# Fitting a helical minibinder to a DUF1508 domain-containing protein

The binder covers a patch of β-strands and connecting loops on a DUF1508 domain-containing protein. Most of this surface is polar or charged, with a phenylalanine and a methionine offering some hydrophobic footing.

Target sequence: MGKFIISKRTNDDYQFNLKAVNGQVILTSQGYNSKAACENGIESVKTNSKEDSKFERKTSSNGKPFFNLKAGNGQIIGTSEMYESESGRENGIESVKNNAPDASVEDETNK

Starting binder, 81 residues: QSAPARRLIRALEDLLRELEHDPEAEQARDMLQQAARDLRRNGRVSRELFKEIGRELDRHMEYIDPRSRNRFEEEVRRLLQ

Predicted structure:
């Protein structure tokens, strides 16, 4: 199972990263103005990652495949890395599905 | 230049490369370049410039690989410790 890591950005926003079992970051959140909002985003990822329809498949302006994970209201709750291929993107989606629902949460903001 | 400063310069250069083609990112590029210059000359950058960069990067997420943004955030933390 994976792990969510809560950290602070240089602009004082909170963010999370989802790490797969192998330690790779497979999903990164937007900035949140409070830790509570960031924690709510984590719960939203756990819920929505179970549904393939919540993954928005995109191509960046530089031509690289990536995806967003969306909540039911269409809000983007996480964004993947930029992949080198569409098959890499699809493997990344499966990794989020496998690692997110039961992931633990580690808070690095108190260190 | 110290090892933390060199790593942060590389992270800044990666972000500059990703923003190269965003016509609305001139201010972000200018700030990233200023931080790199400050690190090369003085080995340090003001906390305020790092905060400004973070805010500008938020405005250009569609061009930025989150792994590059995460590396920037981590290297800033390491430099300021």
């Amino acid at each position: 199972m994976g792990k969510f890591i809560i950290s602070k950005r240089t602009n004082d926003d909170y963010q999370f990263n989802l790490k797969a079992v192998n330690g790779q970051v497979i999903l990164t959140s937007q900035g949140y103005n409070s830790k509570a909002a960031c924690e709510n985003g984590i719960e939203s990822v756990k819920t929505n990652s179970k549904e393939d329809s919540k993954f928005e498949r995109k191509t960046s302006s530089n031509g690289k495949p990536f995806f967003n994970l969306k909540a039911g209201n269409g809000q983007i709750i996480g964004t993947s890395e930029m992949y080198e291929s569409e098959s890499g993107r699809e493997n990344g989606i499966e990794s989020v599905k496998n690692n997110a629902p039961d992931a633990s949460v580690e808070d690095e903001t108190n260190k | 230049q110290s090892a933390p400063a060199r790593r942060l310069i590389r992270a800044l250069e990666d972000l500059l490369r990703e923003l190269e083609h965003d016509p609305e990112a001139e201010q972000a590029r200018d700030m990233l370049q200023q931080a790199a210059r400050d690190l090369r000359r003085n080995g340090r950058v003001s906390r305020e410039l790092f905060k400004e960069i973070g805010r500008e990067l938020d405005r250009h997420m569609e061009y930025i690989d989150p792994r590059s943004r995460n590396r920037f955030e981590e290297e800033v933390r390491r430099l300021l410790q």

The binder approaches mainly with helices 3 and 4 and the loop between them, reaching from the target's Arg9 to Asp13 turn across to its Glu81 and Met82. All structures and outcomes here are computed predictions, with no measurements behind them. Every swap is in the binder, and each round starts from the best design so far.

## Round 1: Q1M

Q1M is predicted to be neutral. Neither glutamine nor methionine makes a lasting contact with the target from the binder's N-terminus, and the starting design stays.

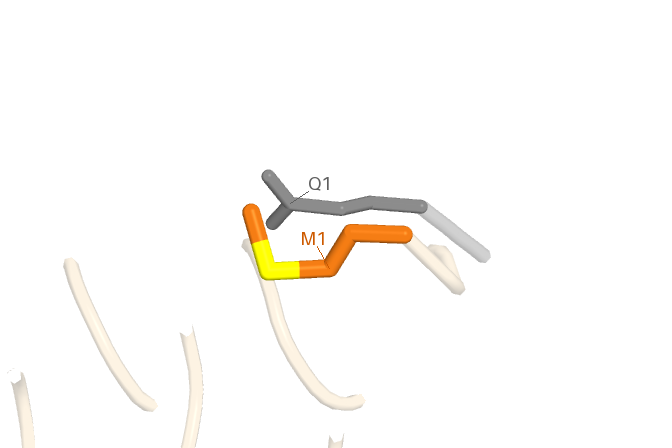
The Q1M site, with the old side chain gray and the new one orange; target residues, blue in other close-ups, are too distant to draw. Here and below, any dashes link polar atoms that lie close in one sampled model; the description keeps to bonds found in a majority of the models.

## Round 2: K51H, Y63E, R69E, E73S

With K51H, Y63E, R69E and E73S, predicted affinity decreases sharply. Beforehand, binder Lys51 pairs with target Asp12, while binder Tyr63, Arg69 and Glu73 rest on target Ser61, Arg9 and Thr10, respectively, with Glu73 also hydrogen bonding there. The variant cannot be placed reliably, so no single loss can be blamed.

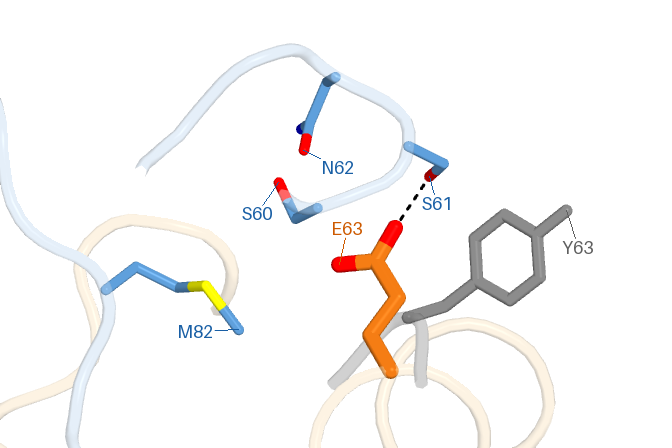
Y63E beside target Ser60, Ser61, Asn62 and Met82.

## Round 3: G54A, E62D, N70D, R77D

Combining G54A, E62D, N70D and R77D is predicted to weaken binding greatly, and leaves the pose uncertain. Of these positions, only Asn70 on helix 4 starts out firmly engaged, hydrogen bonding to target Gln15 and Asn17. Aspartate lacks the amide's donor group, which may matter, though the other swaps could contribute.

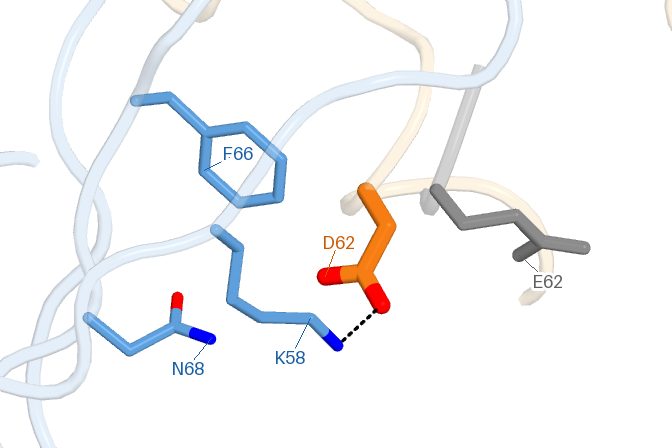
E62D with target Lys58, Phe66 and Asn68.

## Round 4: M31A

M31A leaves predicted affinity essentially unchanged. This helix 2 position has no persistent target contact with either side chain, and the swap is not kept.

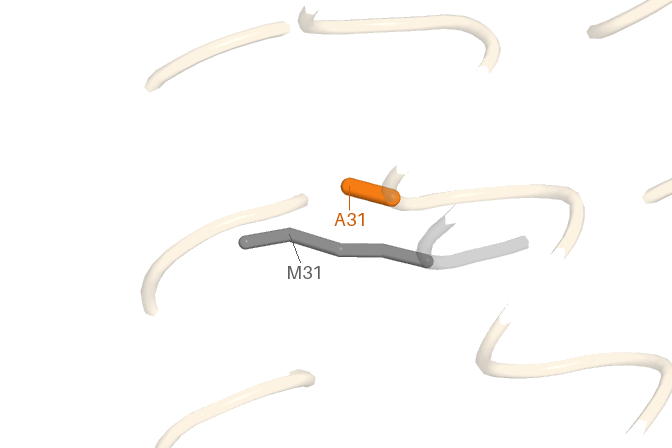
The M31A site, with no target residue near enough to show.

## Round 5: F50L, R55K, D65R, F72V

The variant carrying F50L, R55K, D65R and F72V is expected to be a much weaker binder. Asp65, in the loop before helix 4, originally lies against target Glu81 and Met82 and hydrogen bonds to the Met82 backbone, while the other positions only graze the target. Arginine may spoil that fit, but there is no dependable pose to check.

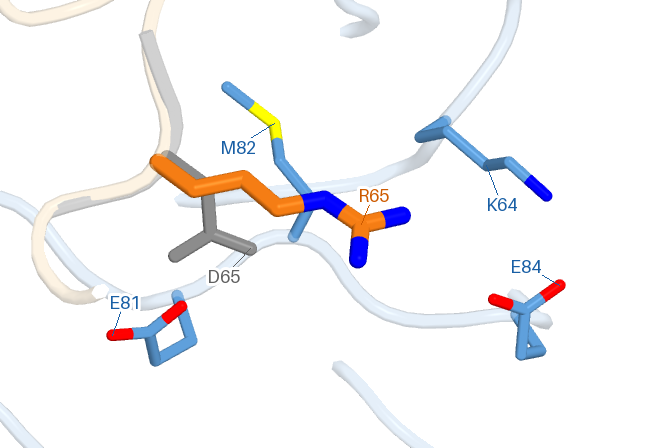
D65R near target Lys64, Glu81, Met82 and Glu84.

## Round 6: D58L

D58L alone is predicted to be strongly deleterious. Binder Asp58, on helix 3, forms a salt bridge with target Arg9 and a hydrogen bond to Asn11, despite the like charge of target Asp13 nearby. Leucine can make neither interaction, and the variant has no convincing placement. This turn of the target appears to need a polar partner.

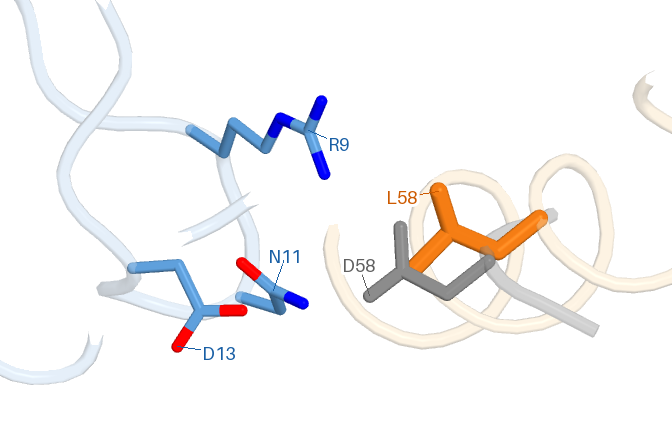
D58L facing target Arg9, Asn11 and Asp13.

## Round 7: H21T, M61T, D65Y, F72Q

H21T, M61T, D65Y and F72Q together bring a large decrease in predicted affinity. The swaps replace binder Met61, which leans on target Gln30, and again remove the aspartate that bonds to the target's Met82 backbone. The resulting pose is unreliable, so suspicion of position 65 remains circumstantial, especially as binder Phe72 also changes both times.

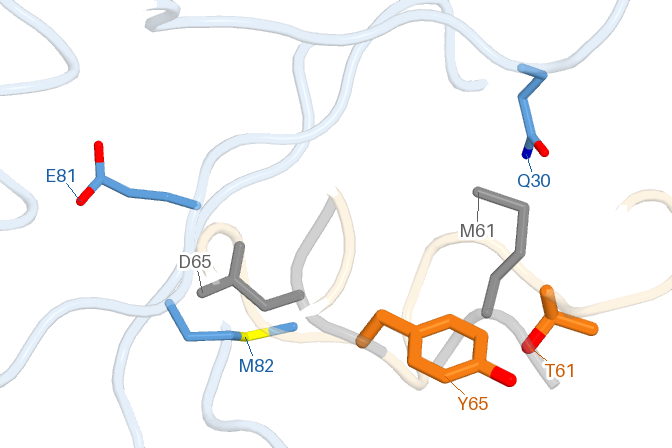
D65Y and M61T, laid onto the earlier design's pose, with target Gln30, Glu81 and Met82.

## Round 8: F50I

F50I is predicted to be neutral. On helix 3, isoleucine settles against target Thr10, which phenylalanine only brushes. The closer contact brings no evident advantage, so Phe50 stays.

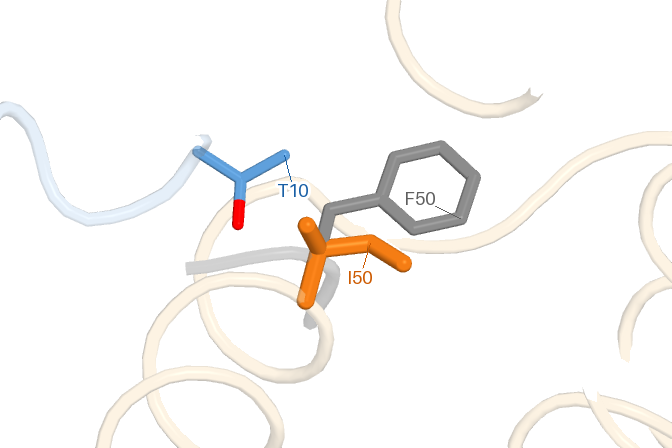
F50I next to target Thr10.

## Round 9: E18Q, F50S, Y63S, E73D

E18Q, F50S, Y63S and E73D are together predicted to strengthen binding, making this the best design so far. Gln18 on helix 1 gains a backbone hydrogen bond to target Asn62. On helix 4, Asp73 keeps the glutamate's packing against target Arg9 and Thr10 and its hydrogen bonds to Thr10, perhaps with less flexibility to give up.

Binder Ser50 only skims target Thr10, and binder positions 63 and 61 lose their packing against target Ser61 and Gln30, respectively. All four swaps go forward, although none can be credited individually.

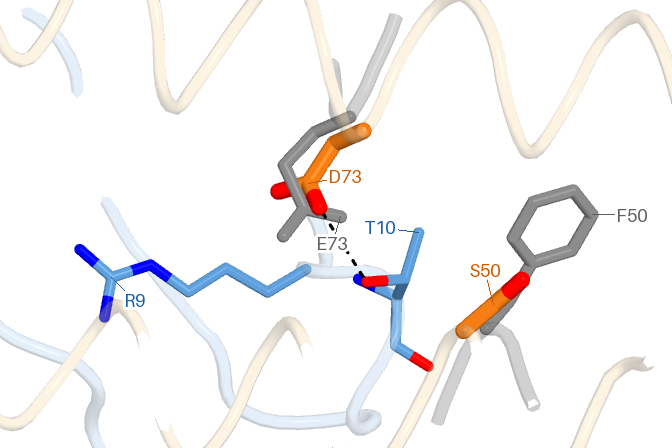
E73D and F50S with target Arg9 and Thr10.

## Round 10: S63P

S63P is predicted to weaken binding. Proline nestles against target Phe66, Thr79 and Met82, whereas serine makes only glancing contacts. However, the neighbouring binder Glu62, by now engaged with the target, loses its packing against Lys58 and its hydrogen bond to Asn68. Proline lacks a backbone NH and may distort the end of helix 3.

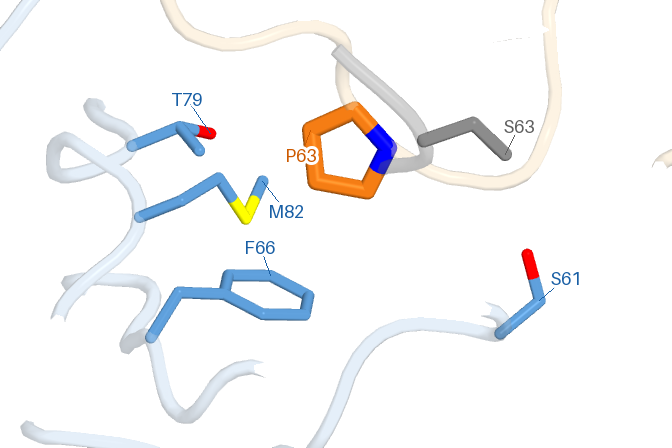
S63P among target Ser61, Phe66, Thr79 and Met82.

## Round 11: S63E

With S63E, predicted affinity holds steady. Glutamate adds hydrogen bonds to the backbone and side chain of target Ser61, but these may only repay the cost of shedding water. Binder Ser63 is retained.

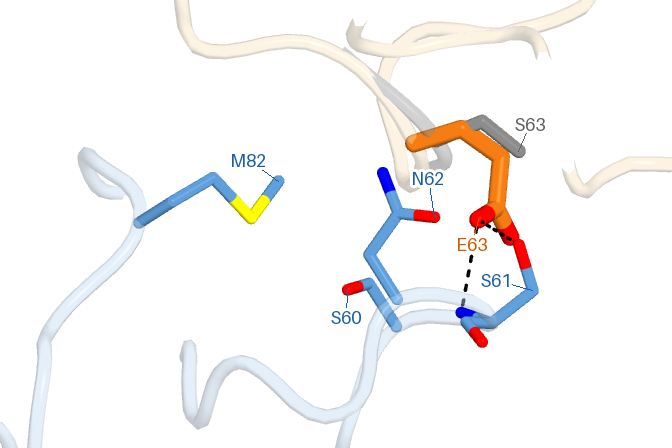
S63E alongside target Ser60, Ser61, Asn62 and Met82.

## Round 12: Q18E

The reversion Q18E is predicted to be neutral. The backbone hydrogen bond to target Asn62 survives, suggesting that neither this bond nor the gain in round 9 depends on glutamine itself. Gln18 stays in the binder.

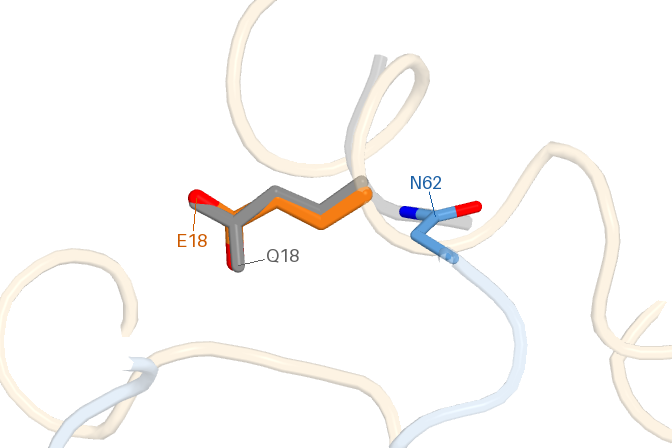
Q18E beside target Asn62.

## Round 13: Q18L

Q18L is expected to give a far weaker binder. The backbone bond to target Asn62 persists, so local contacts do not explain the result. Further away, binder Asp65 loses its hydrogen bond to the target's Met82 backbone, and binder Pro66 gains contact with target Glu81. Leucine may shift how the binder sits.

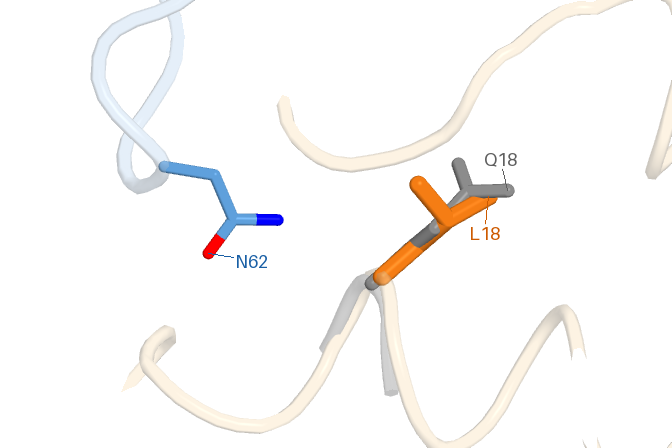
Q18L with target Asn62.

## Round 14: S50L

S50L is predicted to be beneficial and joins the best design so far. Like serine, leucine hardly reaches target Thr10. The changes come on helix 4, where Arg69 gains a hydrogen bond to target Asn11 and Phe72 takes over from Asp73 in packing against target Thr10. Leucine favors helices and packs well, so it plausibly acts by bracing the binder.

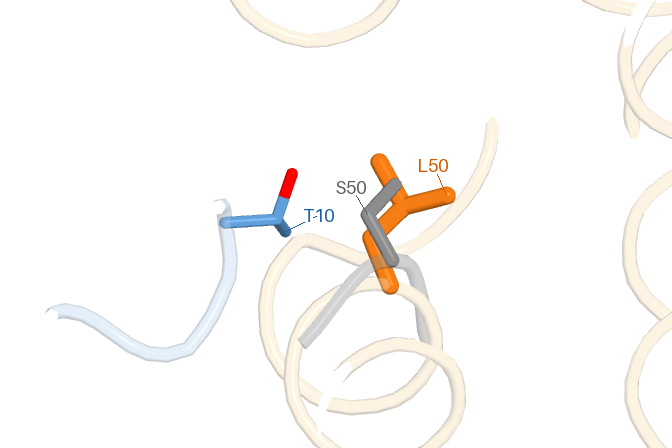
S50L near target Thr10.

## Round 15: Q18D

Q18D makes no appreciable difference to predicted affinity and is not kept. The backbone bond to target Asn62 remains. Binder Arg17 and Ser63 gain hydrogen bonds to target Asn62 and Ser61, respectively, while binder Pro66 loses its packing against target Thr79. These changes may cancel.

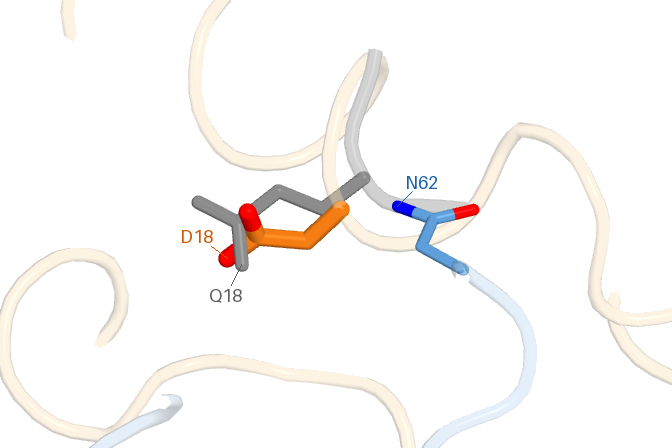
Q18D next to target Asn62.

## Round 16: H21Y, M61L, N70Q, R77D

Together, H21Y, M61L, N70Q and R77D are predicted to be highly deleterious, and no trustworthy pose emerges. Binder His21 and Met61 are marginal contacts beforehand, but Asn70 bonds to target Gln15 and Asn17, and binder Arg77 to the backbone of target Lys8. Lengthening the amide or reversing the arginine's charge could unseat helix 4.

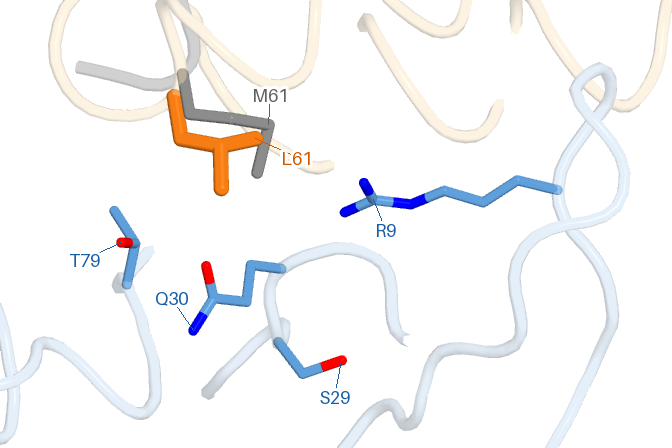
M61L with target Arg9, Ser29, Gln30 and Thr79.

## Round 17: R55T, M61Q, E62T, F72A

After R55T, M61Q, E62T and F72A, predicted affinity decreases steeply. Binder Thr62 still touches target Phe66 but lacks the glutamate's salt bridge to Lys58 and hydrogen bond to Asn68. The smaller Thr55 and Ala72 give up packing against target Asn11 and Thr10, and binder Arg69 and Asp73 lose hydrogen bonds to that same turn. Binder Gln61 gains a bond to target Arg9 and contact with Gln30, apparently too little to compensate.

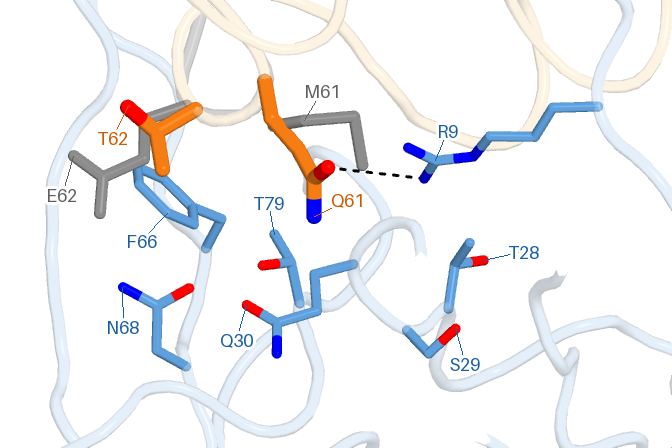
E62T and M61Q with target residues including Arg9, Gln30, Phe66 and Asn68.

## Round 18: R6A, K51R, N70Q, D73E

R6A, K51R, N70Q and D73E are expected to make a much weaker binder, whose placement is uncertain. Binder Arg6 has no stable target contact, while the other swaps lengthen side chains that meet target Asp12, Gln15, Asn17 and Thr10. Glu73 is compatible with the starting pose, so extra reach at binder position 51 or 70 seems the likelier problem.

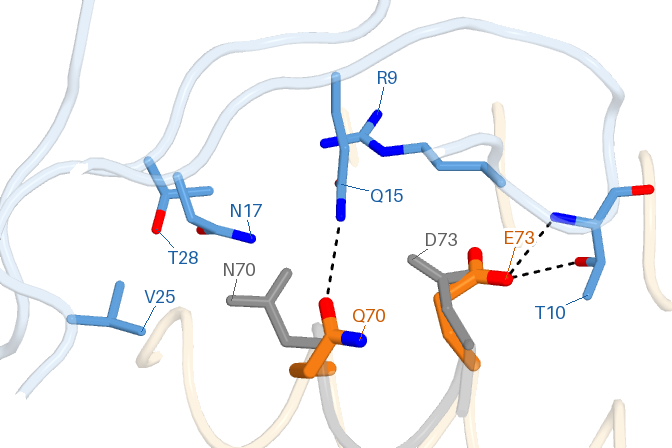
D73E and N70Q with target residues including Arg9, Thr10, Gln15 and Asn17.

## Round 19: D22M, G54F, E62D, N70Q

The set D22M, G54F, E62D and N70Q is predicted to weaken binding severely. Binder Gln70 fails to keep the hydrogen bonds to target Gln15 and Asn17. Binder Asp62 retains the salt bridge to target Lys58 but loses the bond to Asn68, and binder Met22 stays peripheral.

Phe54 on helix 3 presses against target Arg9 and Asn11. Its bulk may displace the binder, which would fit the loss of the links from binder Lys51, Arg55 and Gln18 to target Asp12, Asn11 and Asn62, respectively.

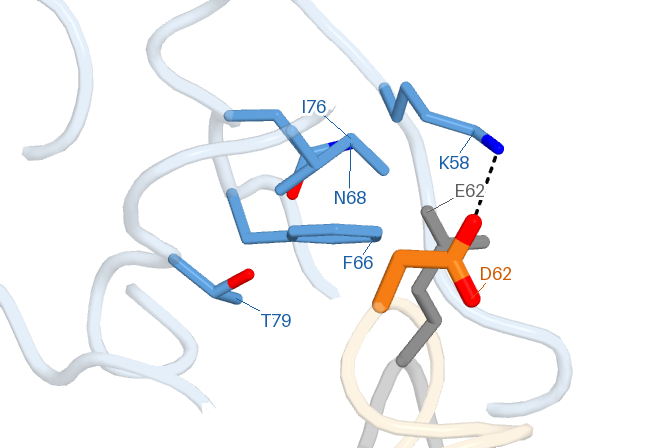
E62D amid target Lys58, Phe66, Asn68, Ile76 and Thr79.

## What this target wants from a binder

The best design overall comes from round 14 and differs from the start by E18Q, F50L, Y63S and E73D. It is expected to be a much stronger binder than the starting design, and its interface is modelled with confidence.

Final binder: QSAPARRLIRALEDLLRQLEHDPEAEQARDMLQQAARDLRRNGRVSRELLKEIGRELDRHMESIDPRSRNRFDEEVRRLLQ

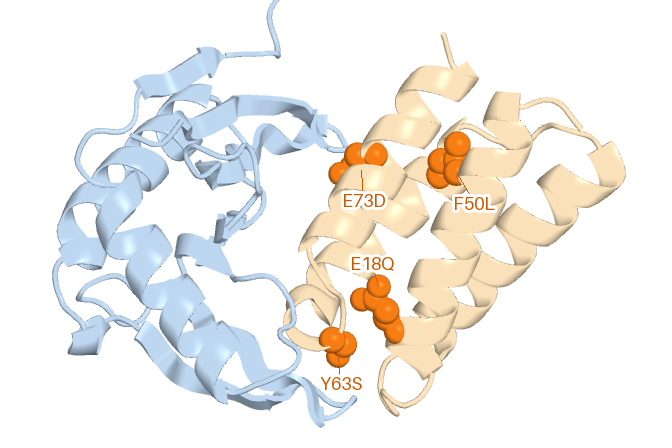
The whole final complex, with the target pale blue, the binder pale orange and the side chains that differ from the start as orange spheres.

The predictions favor a closely fitted polar grip on the target's Arg9 to Asp13 turn. The clearest evidence is for binder Asp58, whose carboxylate meets target Arg9 and Asn11. Around it, the binder offers Lys51 to target Asp12, Arg55 and Arg69 to Asn11, and the acidic Asp73 and bulky Phe72 to Thr10.

Beyond the turn, the favored binder sets the long acid Glu62 against target Lys58 and Asn68, and the short amide Asn70 against target Gln15 and Asn17. Its Asp65, Pro66 and Arg67 cover target Thr79 to Met82, and its Arg77 reaches the backbone of target Lys8. These preferences rest on contacts and combined swaps, so they are less certain.

At the binder's margins, the predictions favor leucine over serine at position 50, a polar or acidic residue at 18, and serine or glutamate at 63. They argue against leucine at 18 or 58, proline at 63, and gaining new packing at the expense of established hydrogen bonds and salt bridges.